Designing a nanobody against a Bosea BON domain protein

The target was a BON domain-containing protein from an unclassified Bosea, and the chain used here may be only one domain of it. The site was a mostly helical surface, edged by loops, where aromatic and aliphatic side chains lay among charged ones.

Target sequence: MLTDSEIRKNVTDELAWAPEVAAAEIGVIVHNGVVTLLGHVRSFWEKDAATRATRGVRGVRGVAEELEVALSNDAQLSDETIAARAMFCLASDVSIPNDLVKVTVEKGVVTLTGVLCWHYQREEAEFAVSKIAGLTGLVNQITLKPRKLPYDVAASVTQAFTRGGLNQLDRITIKVHASEIRLGGYVHTPHEREIAEMATWSVPGVTKVENAIGVY

Starting nanobody: QVQLQESGGGLVQTGGSLRLSCKASGRSIGGYTVAWSRQAPGKQREFVASILAFGVAPYYSGSVKGRFTVSRDNAKETVYLQMNDLKPEDSAVYYCAAKGGYYGARYLEAFRYWGRGTQVTVSS

Structure prediction before any mutation:
């Protein structure tokens, strides 16, 4: 088990490697495996990149993101302009029926609402909007439409793991509660943890995935 | 780590067809989002097409939509780009690339693993 000091060093190193992130401007605090990121970033995109990089570091149990987006004057956009750009970005994505996602903007914070069929559509909607330069925040409240589940959900998830190339199926636990799946156990890499989650989301009818897989 | 190798390029006449292959080794391609890009001399690399992890939803650039089709065959660890009705402006080195997750499937800067490329030349 890694110490908090070891985790902090690994997170600092990972942030320094990320080209989108001005790592010297970001403070890193670790307590019981929970990493807190502090400071200012120049865009929402940089904030999002730092958080994702930190979540992927070995030993990190959670991330408390306390970064503030400090836009330059020429990067500031009106809420109306942000909304128009968000609607354009969403309309350009062929996988997202644009009449199913609604955009609300207040003080540079975009909120997405609606009901979509698949988690990947929800993720693509978030990504399409996340690159808008004037964003100060992004809240994704899109929900997934209830659909018929496979007869044996756990078996369907296991088969999806195999298609994703996971070879340590006996080390991963799957708990099924209606349409919600809780993953536990251990994998060797953060990539394998992400594959397990994506494979689970690929099963029709799944509406929530809690990924508690450890990386050791 | 996944290693990618493109093949299937060559010389073809305007209106012709080619099928490019992106063969993966090292890890199973089924869990990766795979994109095709191209770069013509003196131009920036541009997104052509992609297919999400687990076989869901393809994406296409406007310049190739309707003419190109991306598909995958996980048993062969291969992603294909079928190119029909080829035009001289399609001439380029074509690269395949892979990333984990669905996030940013149309944005080449999100892709970590890259092949060496295969030349496609479309003559008048």

Every structure and outcome here was computed from a predicted interface, and none was measured. Residues are numbered sequentially along each chain, without an antibody numbering scheme.

In the starting model, Arg27 and Tyr32 of the binder's CDR1 met target His191. CDR2 gathered Leu52, Val56 and Ala57 around target Tyr120 and set Phe54 against target Met198 and its neighbours. CDR3 reached target Tyr120, Met198 and Phe127 through Tyr102, Tyr103 and Tyr107. Each step mutated the current lead, meaning the best design so far, and was judged against it.

The first step, Arg27Ile in CDR1 with Tyr103Leu in CDR3, was predicted to impair binding. Arg27 had rested on target His191, while Tyr103 had lain against target Arg52 and Phe127 and hydrogen-bonded to the arginine. The variant could not be placed reliably on the target, so there were no new contacts to show which mutation mattered. The starting design remained the current lead.

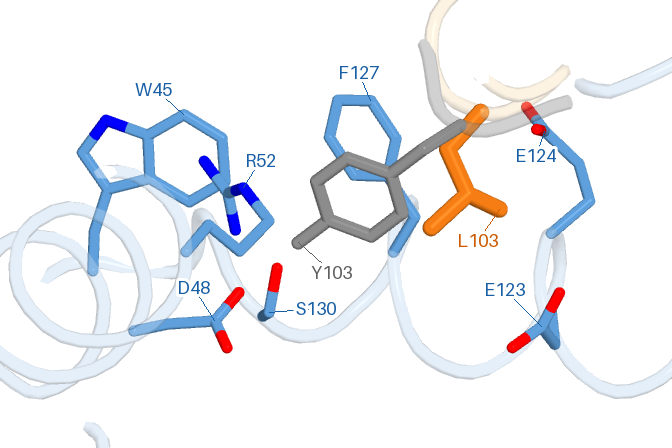
Tyr103Leu near target Arg52, Glu123 and Phe127, with the old side chain in gray, the new one in orange and target residues in blue. In every panel, a dashed line is a polar contact in that particular model; the description keeps to bonds found in a majority of the models.

After Val56Arg in CDR2, modelled binding moved downward. Valine had sat against the ring of target Tyr120, and with arginine no dependable pose emerged. A long, charged side chain was presumably a poor substitute for that compact hydrophobic contact, and valine stayed.

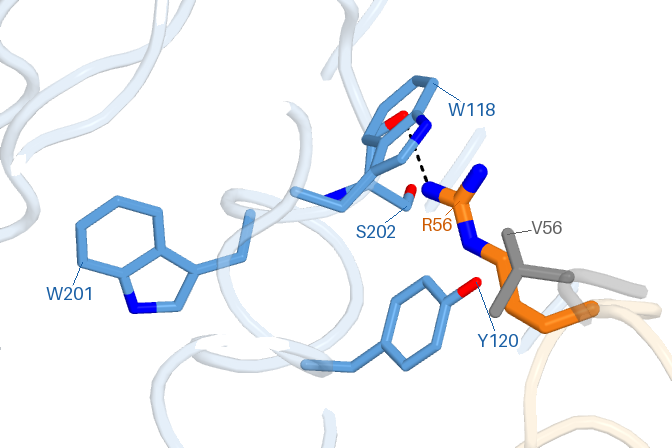
Val56Arg beside target Trp118, Tyr120, Trp201 and Ser202.

Tyr32Glu in CDR1 with Ala105Leu in CDR3 produced looser predicted binding. Tyr32 had both leaned on and hydrogen-bonded to target His191, whereas Ala105 had only grazed target Glu124. Losing the ring or adding bulk near the glutamate could each have been costly, but the new complex was too uncertain to tell. Neither mutation was kept.

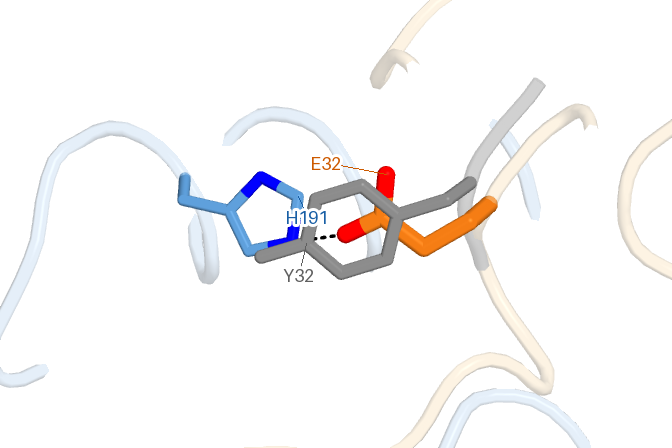
Tyr32Glu next to target His191.

For Gly30Ala in CDR1 with Phe54Val in CDR2, the predicted binding outlook was negative. Gly30 had been at the fringe of target Arg163, but Phe54 had covered target Gly164, Met198, Ala199 and Ser202. Those mostly small residues leave room for a broad ring, and valine probably could not span them. This remained an inference, since two residues changed and the model settled on no clear arrangement. The pair was dropped.

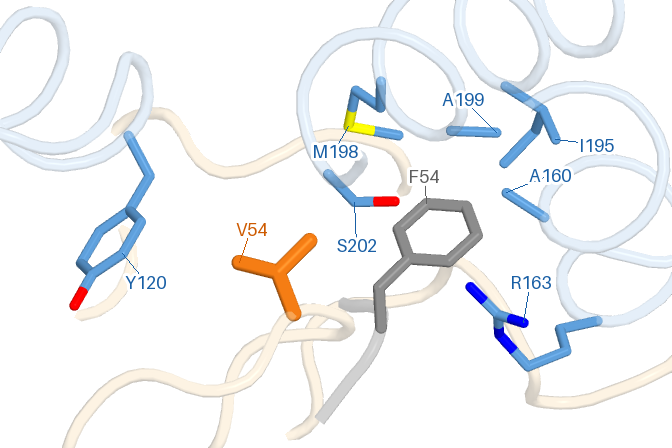
Phe54Val, laid onto the earlier design's pose, among target Arg163, Met198, Ala199 and Ser202.

Tyr102Arg, made alone in CDR3, was predicted to weaken binding. The tyrosine had bridged target Tyr120 and Met198 and hydrogen-bonded to the methionine's backbone. The arginine variant had no trustworthy placement, though a charge seemed ill suited to the space between an aromatic ring and a methionine. The starting design was still the current lead.

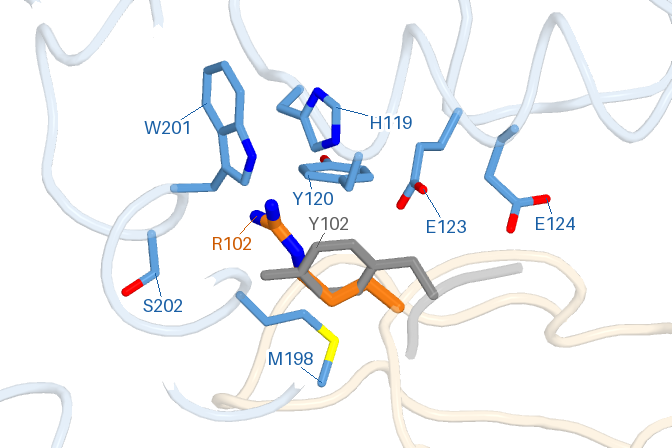
Tyr102Arg, superimposed on the earlier design's pose, with target His119, Tyr120, Glu123 and Met198.

With Tyr102Phe and Tyr103Val together in CDR3, modelled binding moved sharply upward. Phe102 kept the ring against target Tyr120 and Met198 while giving up the backbone hydrogen bond. Val103 let go of target Arg52, stayed on Phe127 and picked up Glu123. Elsewhere, binder Phe54 gained target Arg163 and binder Val56 gained target Ser202, while the salt bridge from binder Glu109 to target Lys131 disappeared.

Those lost polar interactions were evidently dispensable in the model. The new CDR2 contacts suggested that a trimmer CDR3 let the whole nanobody seat better, although neither mutation could be credited alone. The double mutant became the current lead.

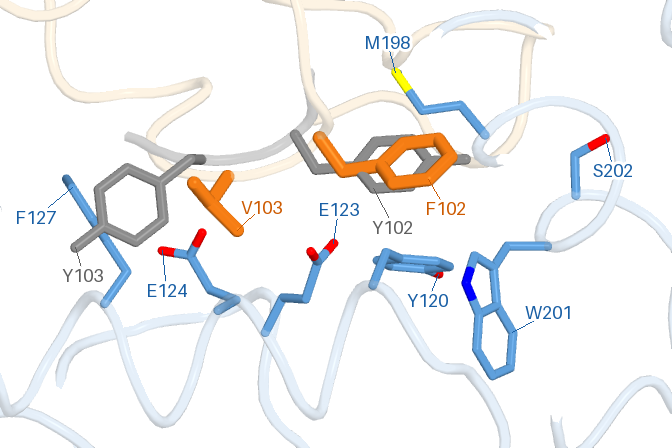
Tyr102Phe and Tyr103Val with target Tyr120, Glu123, Phe127 and Met198.

Gly100Leu with Val103Leu, both in CDR3, gave looser predicted binding than the current lead. Gly100 had scarcely reached target Glu194, whereas Leu100 lay against target His191, Glu194, Ile195 and Met198. Leu103 kept valine's partners, target Glu123 and Phe127, but binder Phe54 lost target Arg163. The added bulk may have shifted the nanobody enough to outweigh the new contacts. Both leucines were discarded.

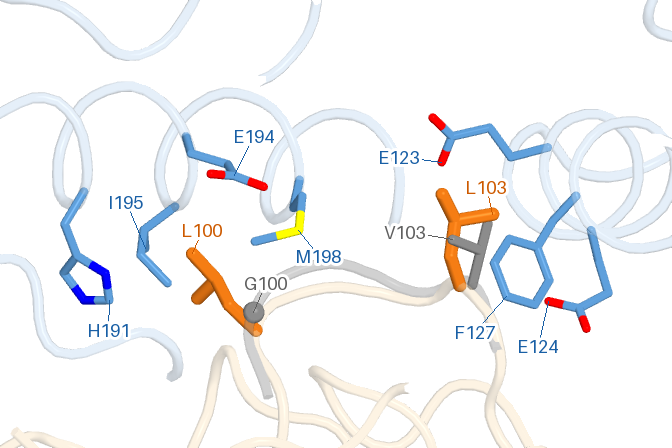
Gly100Leu and Val103Leu with target Glu123, Phe127, His191, Glu194, Ile195 and Met198.

The next step paired Tyr32Trp in CDR1 with Phe54Tyr in CDR2, and the predicted outlook was strongly negative. Tyr32 had rested on target His191, and Phe54 on target Arg163, Gly164, Met198, Ala199 and Ser202. Although both positions stayed aromatic, no convincing complex formed in the model. An added hydroxyl might have been buried without a partner, or the indole might have been too large, and this step could not separate the two. The current lead stood.

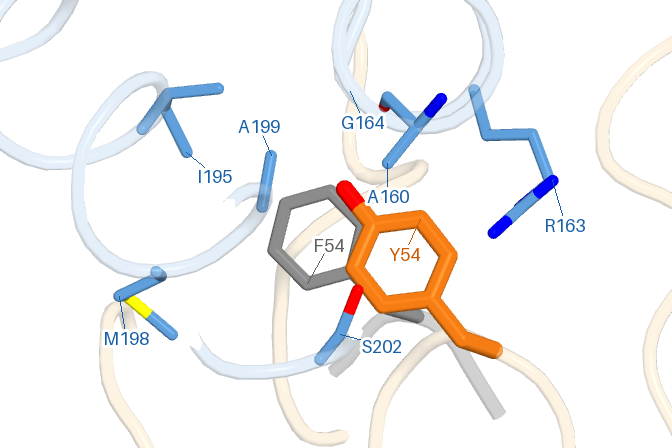
Phe54Tyr, laid onto the earlier design's pose, among target Arg163, Gly164, Met198, Ala199 and Ser202.

Ala110Gln in CDR3 was predicted to improve binding. Alanine had made no consistent contact, whereas glutamine reached target Phe127, joining binder Val103 and Tyr107 around that ring. As the only mutation it could take the credit, most plausibly for covering more of the aromatic surface. It was carried forward in the current lead.

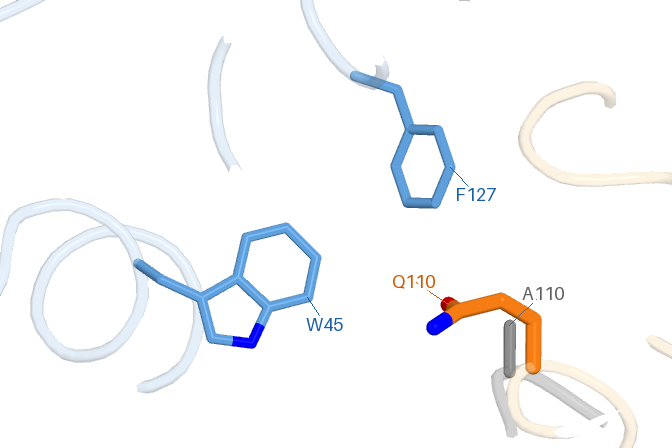
Ala110Gln near target Trp45 and Phe127.

After Gly31Arg in CDR1, computed binding moved steeply downward. The glycine had lightly brushed target Arg163, Gly164, Ile195 and Met198, and the variant's position on the target was left unresolved. There was probably too little room for arginine, which would also have brought a positive charge near target Arg163. Glycine was retained.

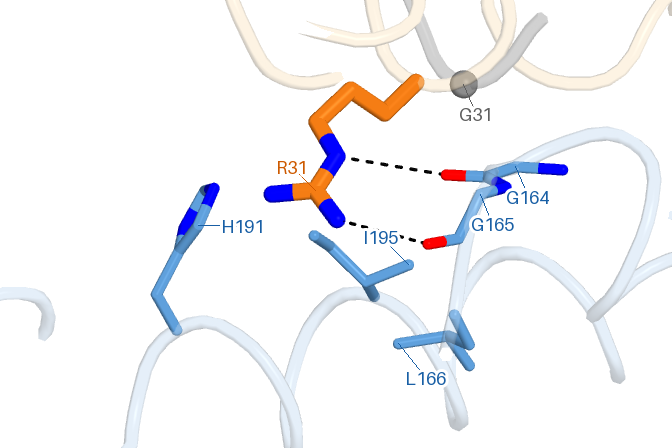
Gly31Arg beside target Gly164, Gly165, Leu166, His191 and Ile195.

Val103Ala with Tyr107His, both in CDR3, produced tighter predicted binding. Ala103 still met target Glu123 and Phe127, and His107 lay on target Phe127 as the tyrosine had. The new contact came from binder Phe102, which now reached target His119 as well. Smaller side chains may have let the loop settle closer, though each mutation's share was unknown. Both went into the current lead.

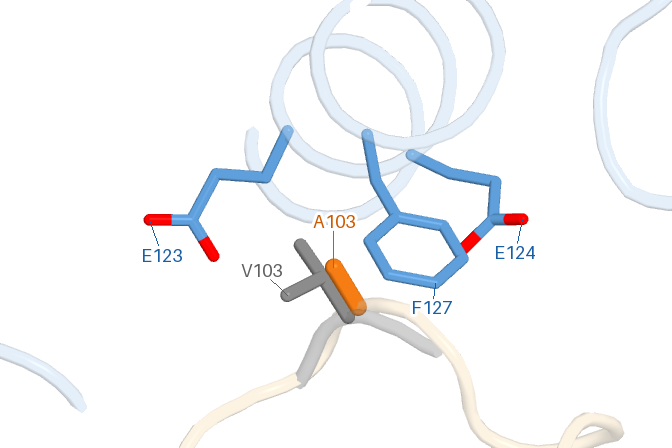
Val103Ala with target Glu123, Glu124 and Phe127.

For Gln110Ser in CDR3, the predicted binding outlook was about neutral. Serine preserved the contact with target Phe127, while a hydrogen bond from binder Ser28 to the backbone of target Arg163 was lost. Touching the ring seemed to matter more than having glutamine's particular length or amide. With nothing gained, Gln110 stayed.

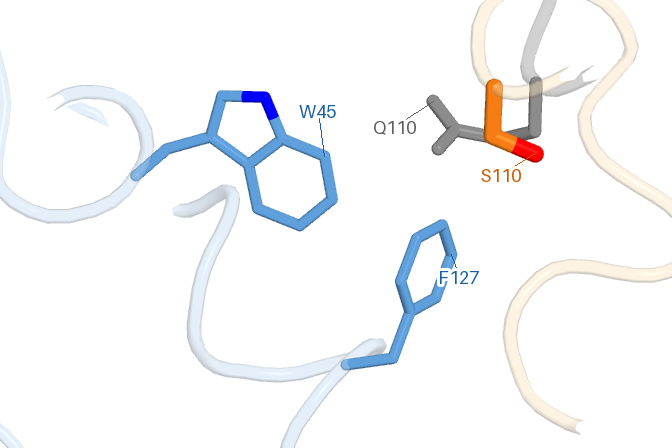
Gln110Ser near target Trp45 and Phe127.

Gly31Ser in CDR1 made no real difference to predicted binding. Where glycine had only skimmed the surface, serine sat against target Gly164 and Ile195. Taken with the arginine result, this suggested room for a small side chain but little reward for supplying one. The current lead was unchanged.

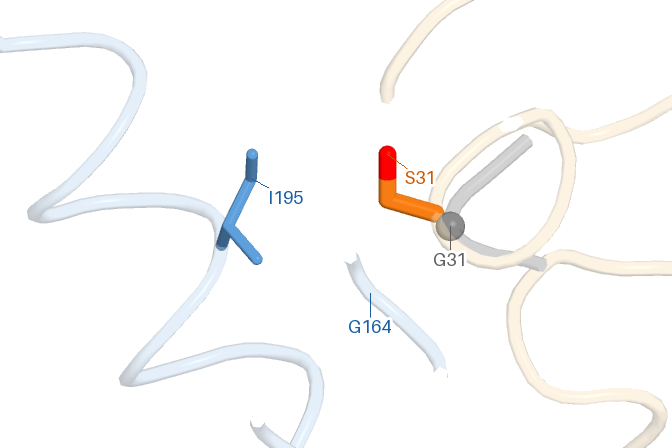
Gly31Ser beside target Gly164 and Ile195.

With Gly30Asp in CDR1 and Tyr59Phe in CDR2, modelled binding moved downward. Gly30 had hardly engaged target Arg163 and Gly164, whereas Asp30 lay against that arginine and formed a salt bridge with it. Phe59 kept the tyrosine's contact with target Ser95 and added target Tyr120, and binder Tyr32 gained a hydrogen bond to target His191. These contacts did not explain the decline. Desolvating the aspartate or losing glycine's backbone freedom might have carried a hidden cost. Neither mutation was kept.

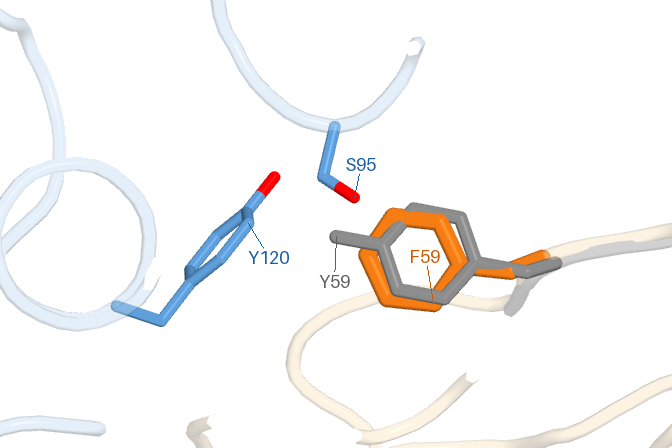
Tyr59Phe with target Ser95 and Tyr120.

Val56Ile in CDR2 with Ala103Tyr in CDR3 gave looser predicted binding. Isoleucine met target Tyr120 and Ser202, just as valine had. The restored tyrosine kept target Glu123 and Phe127 and regained target Arg52, hydrogen bond included. The result fitted the idea that bulk at binder position 103 cost more than that bond repaid, although the isoleucine could also have contributed. The pair was set aside.

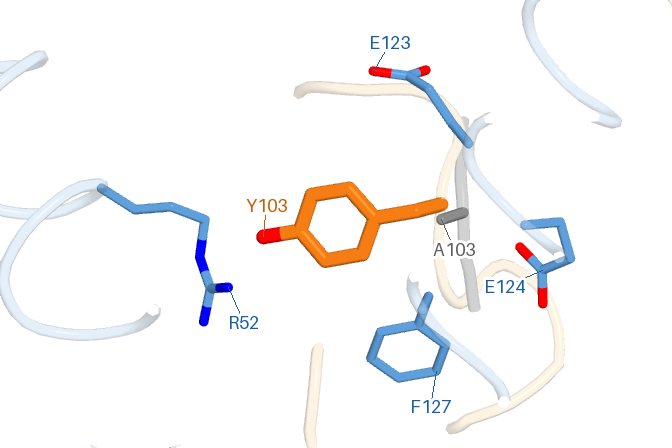
Ala103Tyr with target Arg52, Glu123, Glu124 and Phe127.

The best design overall therefore carried Tyr102Phe, Tyr103Ala, Tyr107His and Ala110Gln, all in CDR3. It was predicted to bind far better than the starting nanobody, and its interface was modelled with confidence.

Final nanobody: QVQLQESGGGLVQTGGSLRLSCKASGRSIGGYTVAWSRQAPGKQREFVASILAFGVAPYYSGSVKGRFTVSRDNAKETVYLQMNDLKPEDSAVYYCAAKGGFAGARHLEQFRYWGRGTQVTVSS

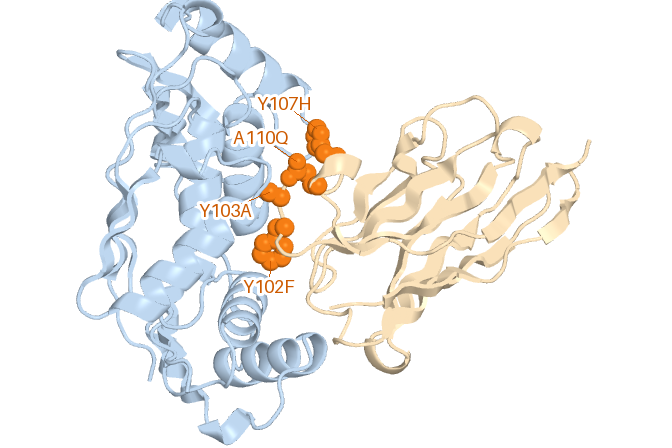
The whole final complex, with the target in pale blue, the binder in pale orange and the side chains that differ from the start as orange spheres.

Against this target, the predictions favored an interface built on two binder phenylalanines. Phe102 lay against target His119, Tyr120 and Met198, and Phe54 covered target Gly164, Met198, Ala199 and Ser202. The binder's aliphatic Leu52, Val56 and Ala57 surrounded target Tyr120, while its Arg27 and Tyr32 held target His191. Polar links, not tested by direct mutation, ran from binder Ser28 to the backbone of target Arg163, from the backbone of binder Gly104 to target Glu124, and from binder Arg106 to target Asp93.

Around target Phe127, the predictions favored a small residue at binder position 103, a ring such as histidine at 107, and glutamine or serine at 110. The size preference at 103 was consistent across the steps, although that position was never changed alone. They also favored keeping binder position 31 as small as glycine or serine and avoiding arginine at 31, 56 and 102. With less certainty, because the mutations came in pairs, they argued against replacing binder Tyr32 or Phe54 or enlarging Gly30 or Gly100. Close fit on the target's hydrophobic residues appeared to count for more than an extra hydrogen bond or salt bridge.